Nanobody substitutions against a helical face of an HPt domain

The binder covers a helical surface of an HPt domain-containing protein from Gammaproteobacteria. Two stretches of the target chain form this surface, which mixes hydrophobic side chains with glutamates and small polar residues.

Target sequence: MSQTAMDAGAFAEMKELMGSSFIEIITMCLQNLPEQLIQVEAAIKSQDADALFNVAHKMKSSCGSIGAFGLAKKIEVIELIGRDGTTNVSEQAYEELLSSATQVISILTAELATDGT

Starting nanobody sequence: QVQLQESGGGLVAAGGSLRLSCAASGNTRNIVATGWYRQAPGKERELVASILLGGGTDYADSVKGRFTISRDNAKNTVYLAMASLKPEDTAVYYCAAGDLGNFRGIVLSEEQVSYWGQGTQVTVSS

The target's hydrophobic patch includes Pro34, Leu37, Ile38, Leu98 and Ile105, with Glu41, Glu91 and Tyr94 nearby. The nanobody approaches with all three binding loops, CDR1, CDR2 and CDR3. Residues are numbered sequentially along each chain rather than by an antibody scheme, and every substitution is in the nanobody. All structures and binding effects described here are computed, not measured.

Step 1. Asp58 to Tyr in CDR2 and Gly101 to Tyr in CDR3 together raise computed binding. Gly101 has no lasting contact, whereas Tyr101 packs against the target's Ile38 and hydrogen bonds to its Glu41, using a side chain that offers both a nonpolar ring and a hydroxyl. Position 58 makes no consistent contact before or after. Tyr101 is the likelier contributor, although the pair cannot be separated here. Both substitutions enter the running best.

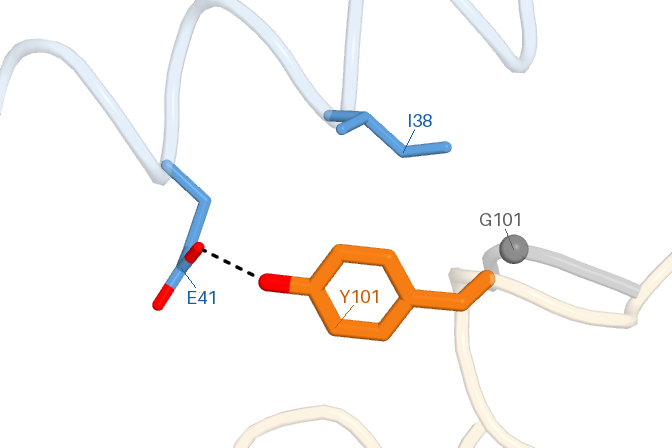
Gly101 to Tyr beside target Ile38 and Glu41, with the old side chain in gray, the new one in orange and target residues in blue. Dashes in these pictures mark polar contacts in a single prediction; the description keeps to bonds found in a majority of the models.

Step 2. Asn30 to Tyr in CDR1, with Leu53 to Val in CDR2, is predicted to destabilize the complex greatly. In the running best, Asn30 hydrogen bonds to the target's Glu41 and Tyr94, while Leu53 rests against its Leu98 and Ser99. The variant has no reliable pose. Tyrosine may be too bulky for the first site, or valine too short for the second. Neither is kept.

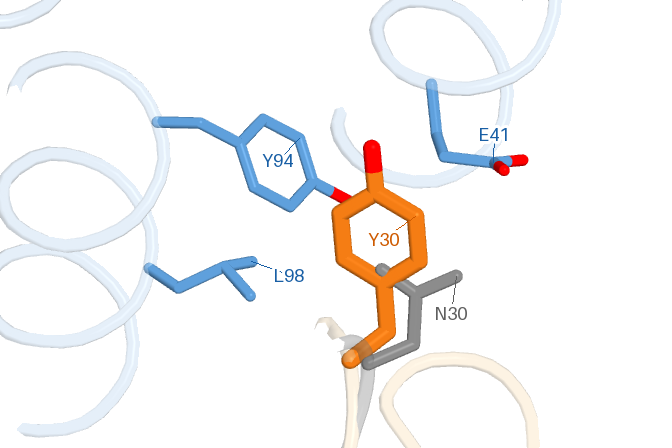
Asn30 to Tyr, laid onto the earlier pose near target Glu41, Tyr94 and Leu98.

Step 3. With Tyr101 to Trp and Ile106 to Val, both in CDR3, computed binding falls sharply. The model cannot place this variant with confidence. Tryptophan lacks the hydroxyl that tyrosine can offer the target's Glu41, and valine shortens a side chain that lies against target Thr109. Either change could be responsible, and both are dropped.

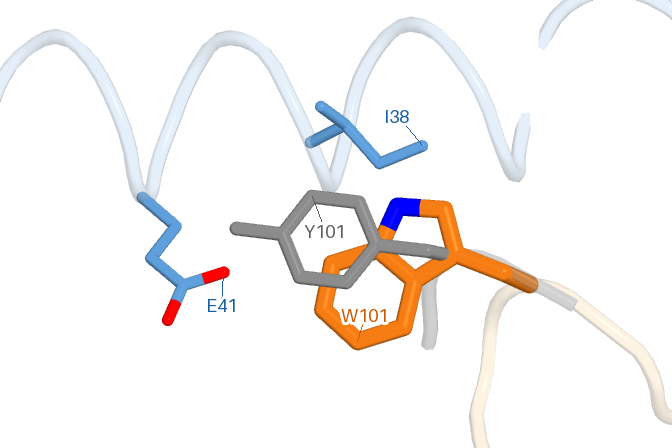
Tyr101 to Trp beside target Ile38 and Glu41.

Step 4. Leu52 to Glu in CDR2 leaves computed binding essentially unchanged. Leucine packs against the target's Ser106, and glutamate hydrogen bonds to it instead. The backbone of nanobody Arg104 also gains a hydrogen bond to target Thr109. This polar part of the surface seems to accept either kind of contact, so the running best retains leucine.

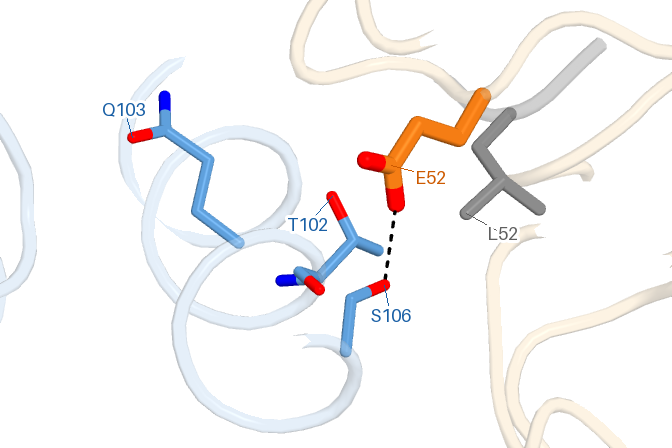
Leu52 to Glu near target Thr102, Gln103 and Ser106.

Step 5. Asn30 to Asp, on its own, sends computed binding steeply down. The two side chains have nearly the same shape, but the asparagine amide can donate a hydrogen bond to the target's Glu41, whereas aspartate brings a like charge. That mismatch plausibly explains why no dependable pose emerges. Asn30 stays, with its bonds to target Glu41 and Tyr94.

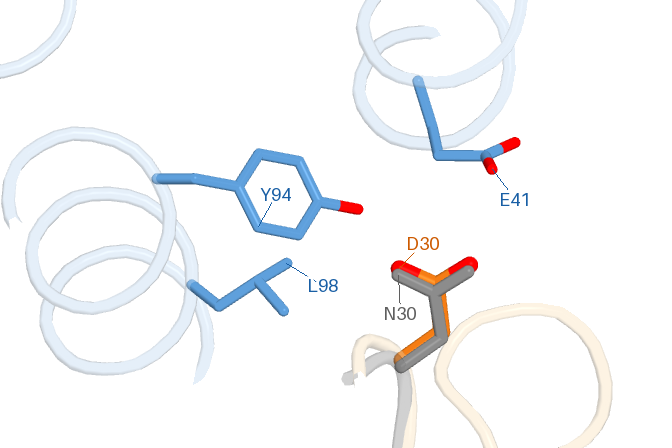
Asn30 to Asp, laid onto the earlier pose near target Glu41, Tyr94 and Leu98.

Step 6. Val32 to Ile in CDR1 and Leu53 to Trp in CDR2 are predicted to destabilize the complex severely. Val32 only grazes the target's Leu98 and Thr102, and Leu53 packs against its Leu98 and Ser99. Both substitutions add bulk over the same stretch of helix, so crowding is possible, but the pose is too uncertain to show it. The pair is discarded.

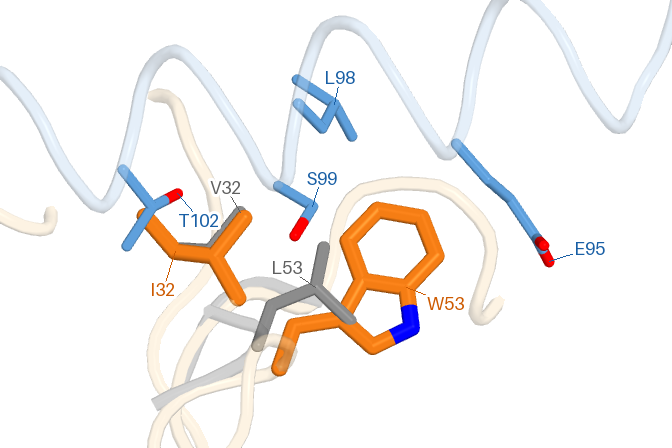
Leu53 to Trp and Val32 to Ile, laid onto the earlier pose near target Glu95, Leu98, Ser99 and Thr102.

Step 7. Leu100 to Gln and Phe103 to Lys, both in CDR3, produce a large drop in computed binding. Leu100 covers the target's Leu37, Ile38 and Leu98, and Phe103 covers its Ile105. A polar amide and a charged amine are probably poor partners for this hydrophobic patch, though their separate effects are unknown. No trustworthy pose results, and neither is carried forward.

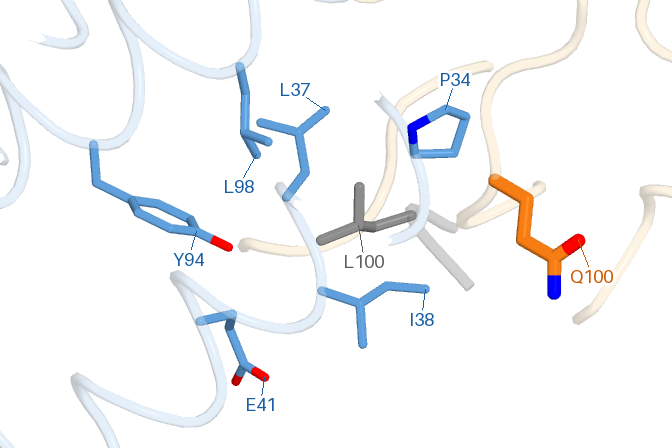
Leu100 to Gln, laid onto the earlier pose near target Leu37, Ile38 and Leu98.

Step 8. Tyr101 to Val lowers computed binding. Valine only brushes the target's Ile38 and cannot form the hydrogen bond to its Glu41. The neighboring nanobody residue, Leu100, also loses its packing against Ile38. A short nonpolar side chain apparently does neither of the tyrosine's jobs well, and Tyr101 remains.

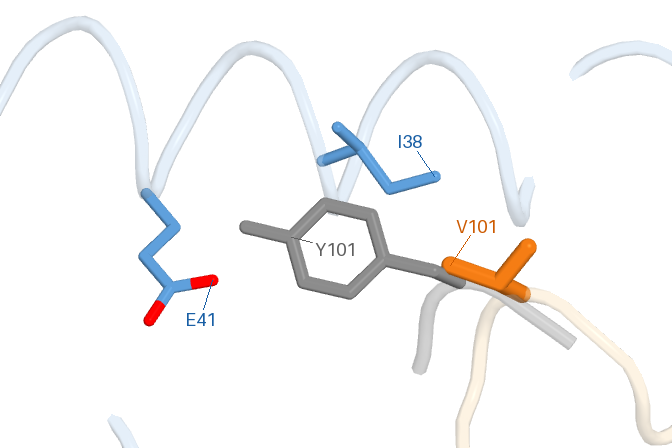
Tyr101 to Val beside target Ile38 and Glu41.

Step 9. Leu100 to Phe is predicted to be strongly destabilizing. Phenylalanine is hydrophobic, like the leucine that fits against the target's Leu37, Ile38 and Leu98, yet the variant finds no convincing pose. The site therefore seems to select for shape as well as nonpolar character, and may lack room for a rigid ring. Leucine is retained.

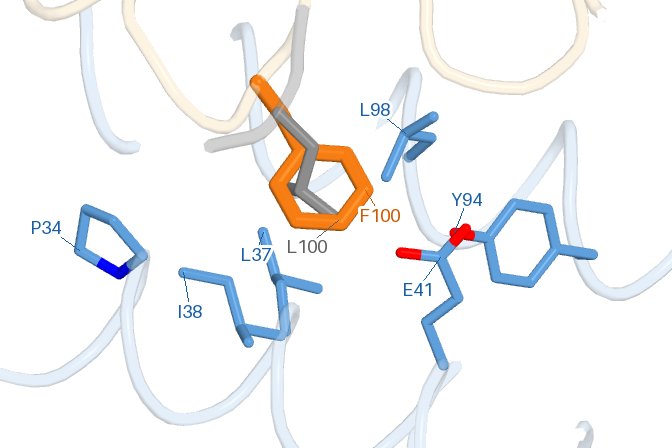
Leu100 to Phe, laid out near target Leu37, Ile38 and Leu98.

Step 10. Computed binding goes down with Tyr101 to Thr. Threonine packs against the target's Ile38 but makes no hydrogen bond to its Glu41, presumably because its hydroxyl sits too near the backbone. New packing of nanobody Leu100 on target Pro34, and of nanobody Ile106 on target Ala110, does not compensate. The running best keeps tyrosine.

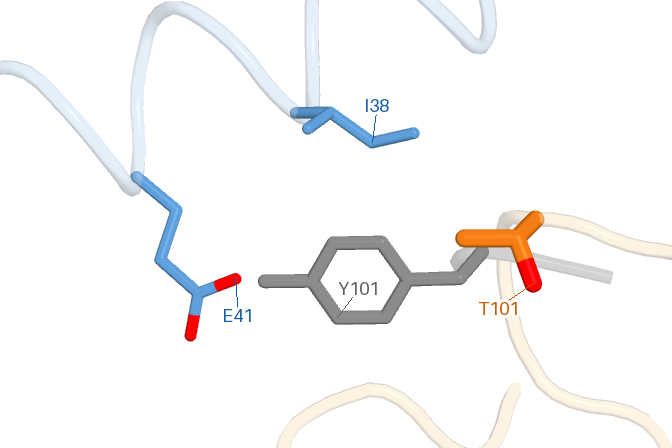
Tyr101 to Thr beside target Ile38 and Glu41.

Step 11. Gly105 to Ser in CDR3 is predicted to stabilize the complex. The glycine lightly touches the target's Ile105 and Thr109, while the serine has no persistent contact, so the contacts do not explain the gain. Serine allows fewer backbone conformations than glycine and might steady the loop. It joins the running best.

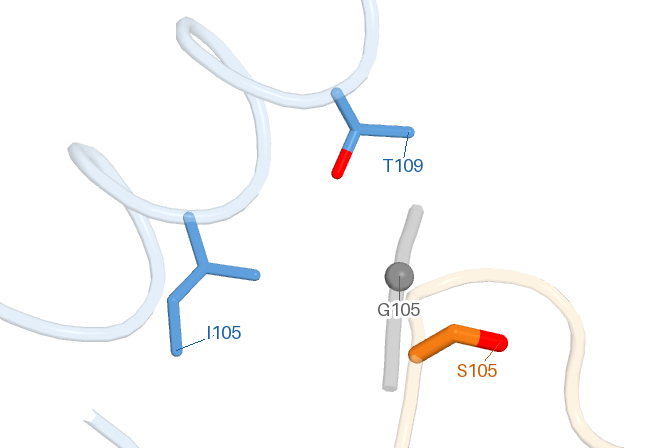
Gly105 to Ser near target Ile105 and Thr109.

Step 12. Asn30 to Arg, combined with Tyr101 to Ser, reduces computed binding heavily. Arg30 packs against the target's Glu41 and forms a salt bridge with it, but gives up the asparagine's hydrogen bond to target Tyr94. Ser101 scarcely reaches target Ile38 and loses the tyrosine's packing and hydrogen bond with Glu41. These losses appear to outweigh both the salt bridge and new packing of nanobody Leu52 on target Ser106. Arginine's own effect is unresolved, and both substitutions are set aside.

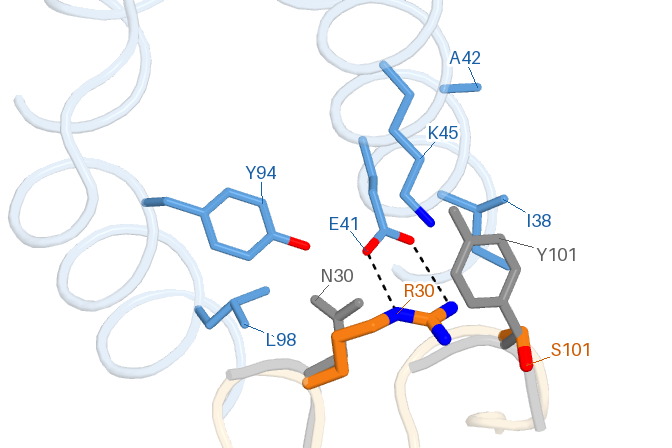
Asn30 to Arg and Tyr101 to Ser near target Ile38, Glu41 and Tyr94.

Step 13. Leu100 to Thr causes a steep decline in computed binding. In the running best, the leucine now lies against the target's Leu37, Ile38 and Glu41. Threonine is shorter and more polar, and probably cannot fill the same space. The variant's placement is uncertain, and Leu100 stays.

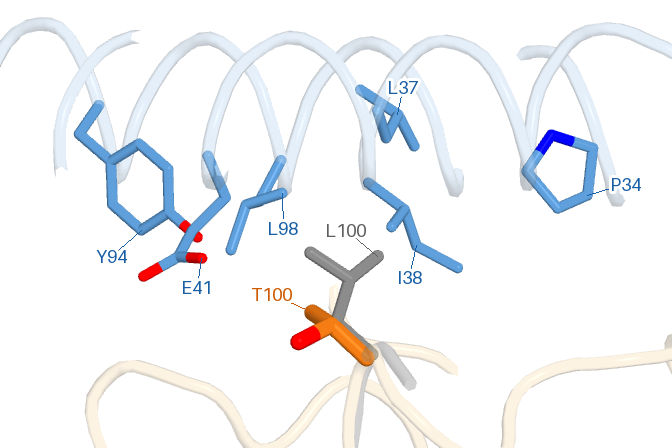
Leu100 to Thr, laid onto the earlier pose near target Leu37, Ile38 and Glu41.

Step 14. Leu52 to Tyr and Gly56 to Leu, both in CDR2, are predicted to destabilize the complex greatly. Leu52 packs on the target's Thr102, and Gly56 just meets its Ser106. With no reliable pose, one can only infer that the added bulk crowds the helix or that the loop needs its glycine. The tolerance for glutamate in step 4 need not extend to a ring. Neither is adopted.

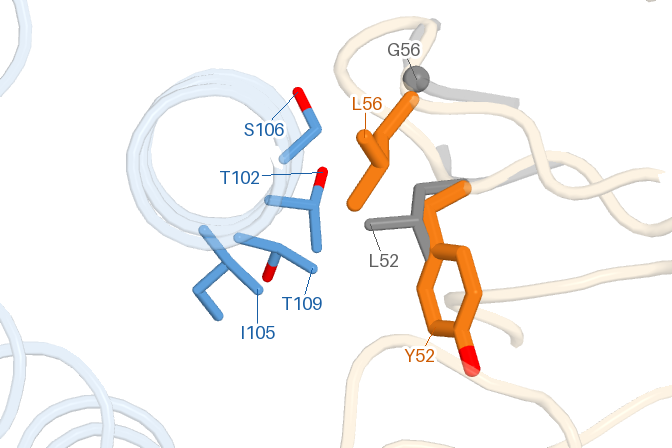
Leu52 to Tyr and Gly56 to Leu, laid onto the earlier pose near target Thr102, Ile105, Ser106 and Thr109.

Step 15. Computed binding plunges with Leu53 to Thr and Leu100 to Ser. Small hydroxyl side chains replace one leucine that meets the target's Leu98 and Ser99 and another that meets its Leu37, Ile38 and Glu41. The model settles on no clear pose. Lost packing is a likely cause, but given step 13, the change at position 100 might suffice. Both leucines remain.

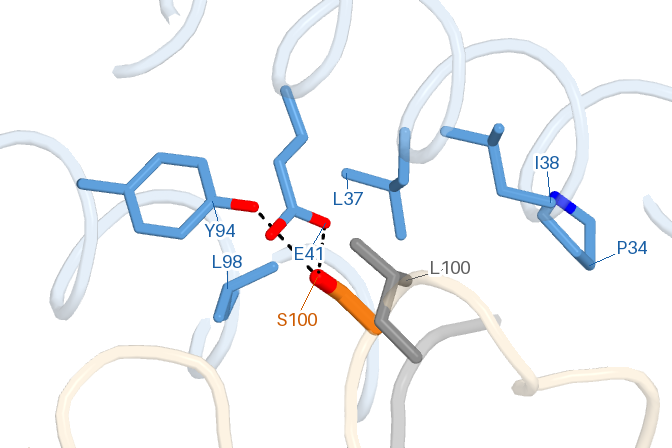
Leu100 to Ser near target Leu37, Ile38 and Glu41.

Step 16. Leu100 to Asp is predicted to destabilize the complex severely. Aspartate would set a negative charge against the target's nonpolar Leu37 and Ile38 and beside its acidic Glu41. No dependable pose is found, consistent with a site that favors leucine's shape and hydrophobicity. The running best is unchanged.

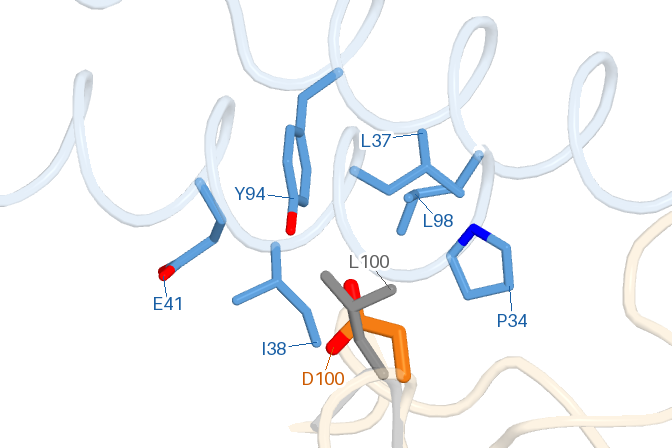
Leu100 to Asp, laid onto the earlier pose near target Leu37, Ile38 and Glu41.

Step 17. Arg29 to Gly in CDR1 brings computed binding far down. The arginine forms a salt bridge with the target's Glu91, which glycine cannot replace. The variant cannot be placed confidently, suggesting that this charge pair helps anchor the loop, though glycine's flexibility may also matter. Arg29 is kept.

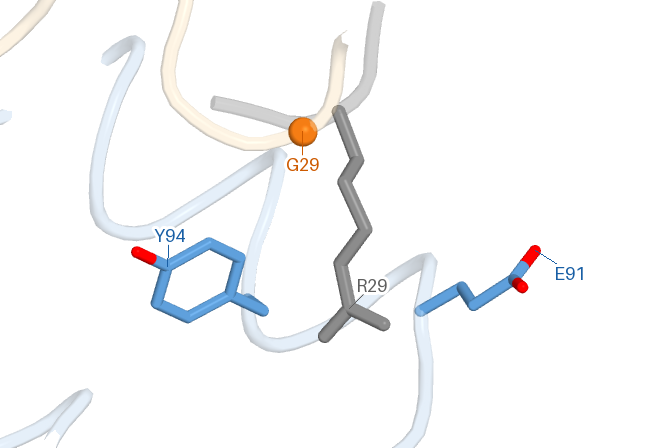
Arg29 to Gly near target Glu91 and Tyr94.

Step 18. With Ala33 to Ile in CDR1, computed binding goes up. Neither side chain makes lasting contact with the target, but nanobody Asn30 gains packing against target Glu41, and nanobody Leu52 against target Ser106. The larger side chain may act indirectly, by supporting the loops from within. Ile33 enters the running best.

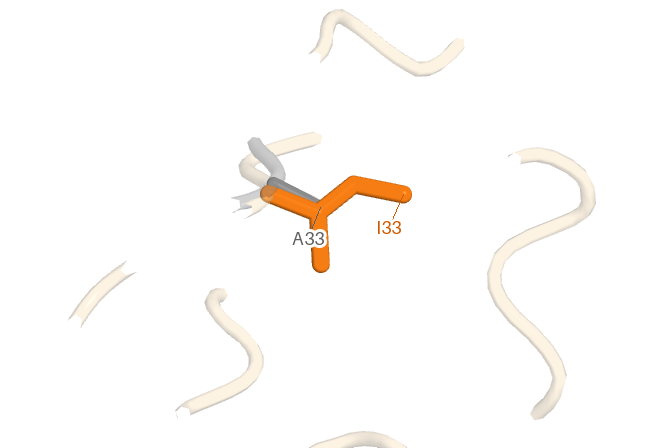
Ala33 to Ile, with no target residue close enough to be drawn.

The best design overall carries Ala33 to Ile, Asp58 to Tyr, Gly101 to Tyr and Gly105 to Ser. Its computed binding is far above that of the starting nanobody, and its interface is modelled with confidence.

Final nanobody sequence: QVQLQESGGGLVAAGGSLRLSCAASGNTRNIVITGWYRQAPGKERELVASILLGGGTYYADSVKGRFTISRDNAKNTVYLAMASLKPEDTAVYYCAAGDLYNFRSIVLSEEQVSYWGQGTQVTVSS

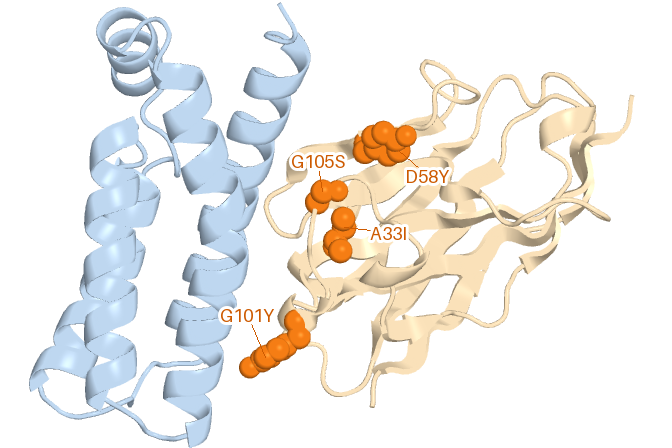
The final complex, with the target in pale blue, the nanobody in pale orange and the side chains that differ from the start as orange spheres.

Against this target, the predictions favor a closely fitted hydrophobic center bordered by specific polar contacts. Nanobody position 100 is best served by leucine, against target Leu37, Ile38 and Glu41, and position 101 by tyrosine, which packs on Ile38 and hydrogen bonds to Glu41. In CDR1, they favor Arg29, which in the final model forms salt bridges with target Glu41 and Glu91, and the neutral amide of Asn30, which hydrogen bonds to target Tyr94.

Nanobody Leu53, on target Leu98 and Ser99, and Phe103, on target Pro34 and Ile105, extend the packing, although neither is tested alone. Position 52, facing target Thr102 and Ser106, accepts leucine or glutamate. Ile33 and Ser105 of the nanobody improve predicted binding without steady contacts of their own.

The predictions argue against acidic residues at nanobody positions 30 and 100, near the target's Glu41. They also disfavor an aromatic or small polar residue at 100, a short side chain at 101 and removal of the arginine side chain at 29. Added bulk in CDR2 along the target helix warrants caution, though that evidence comes only from paired substitutions.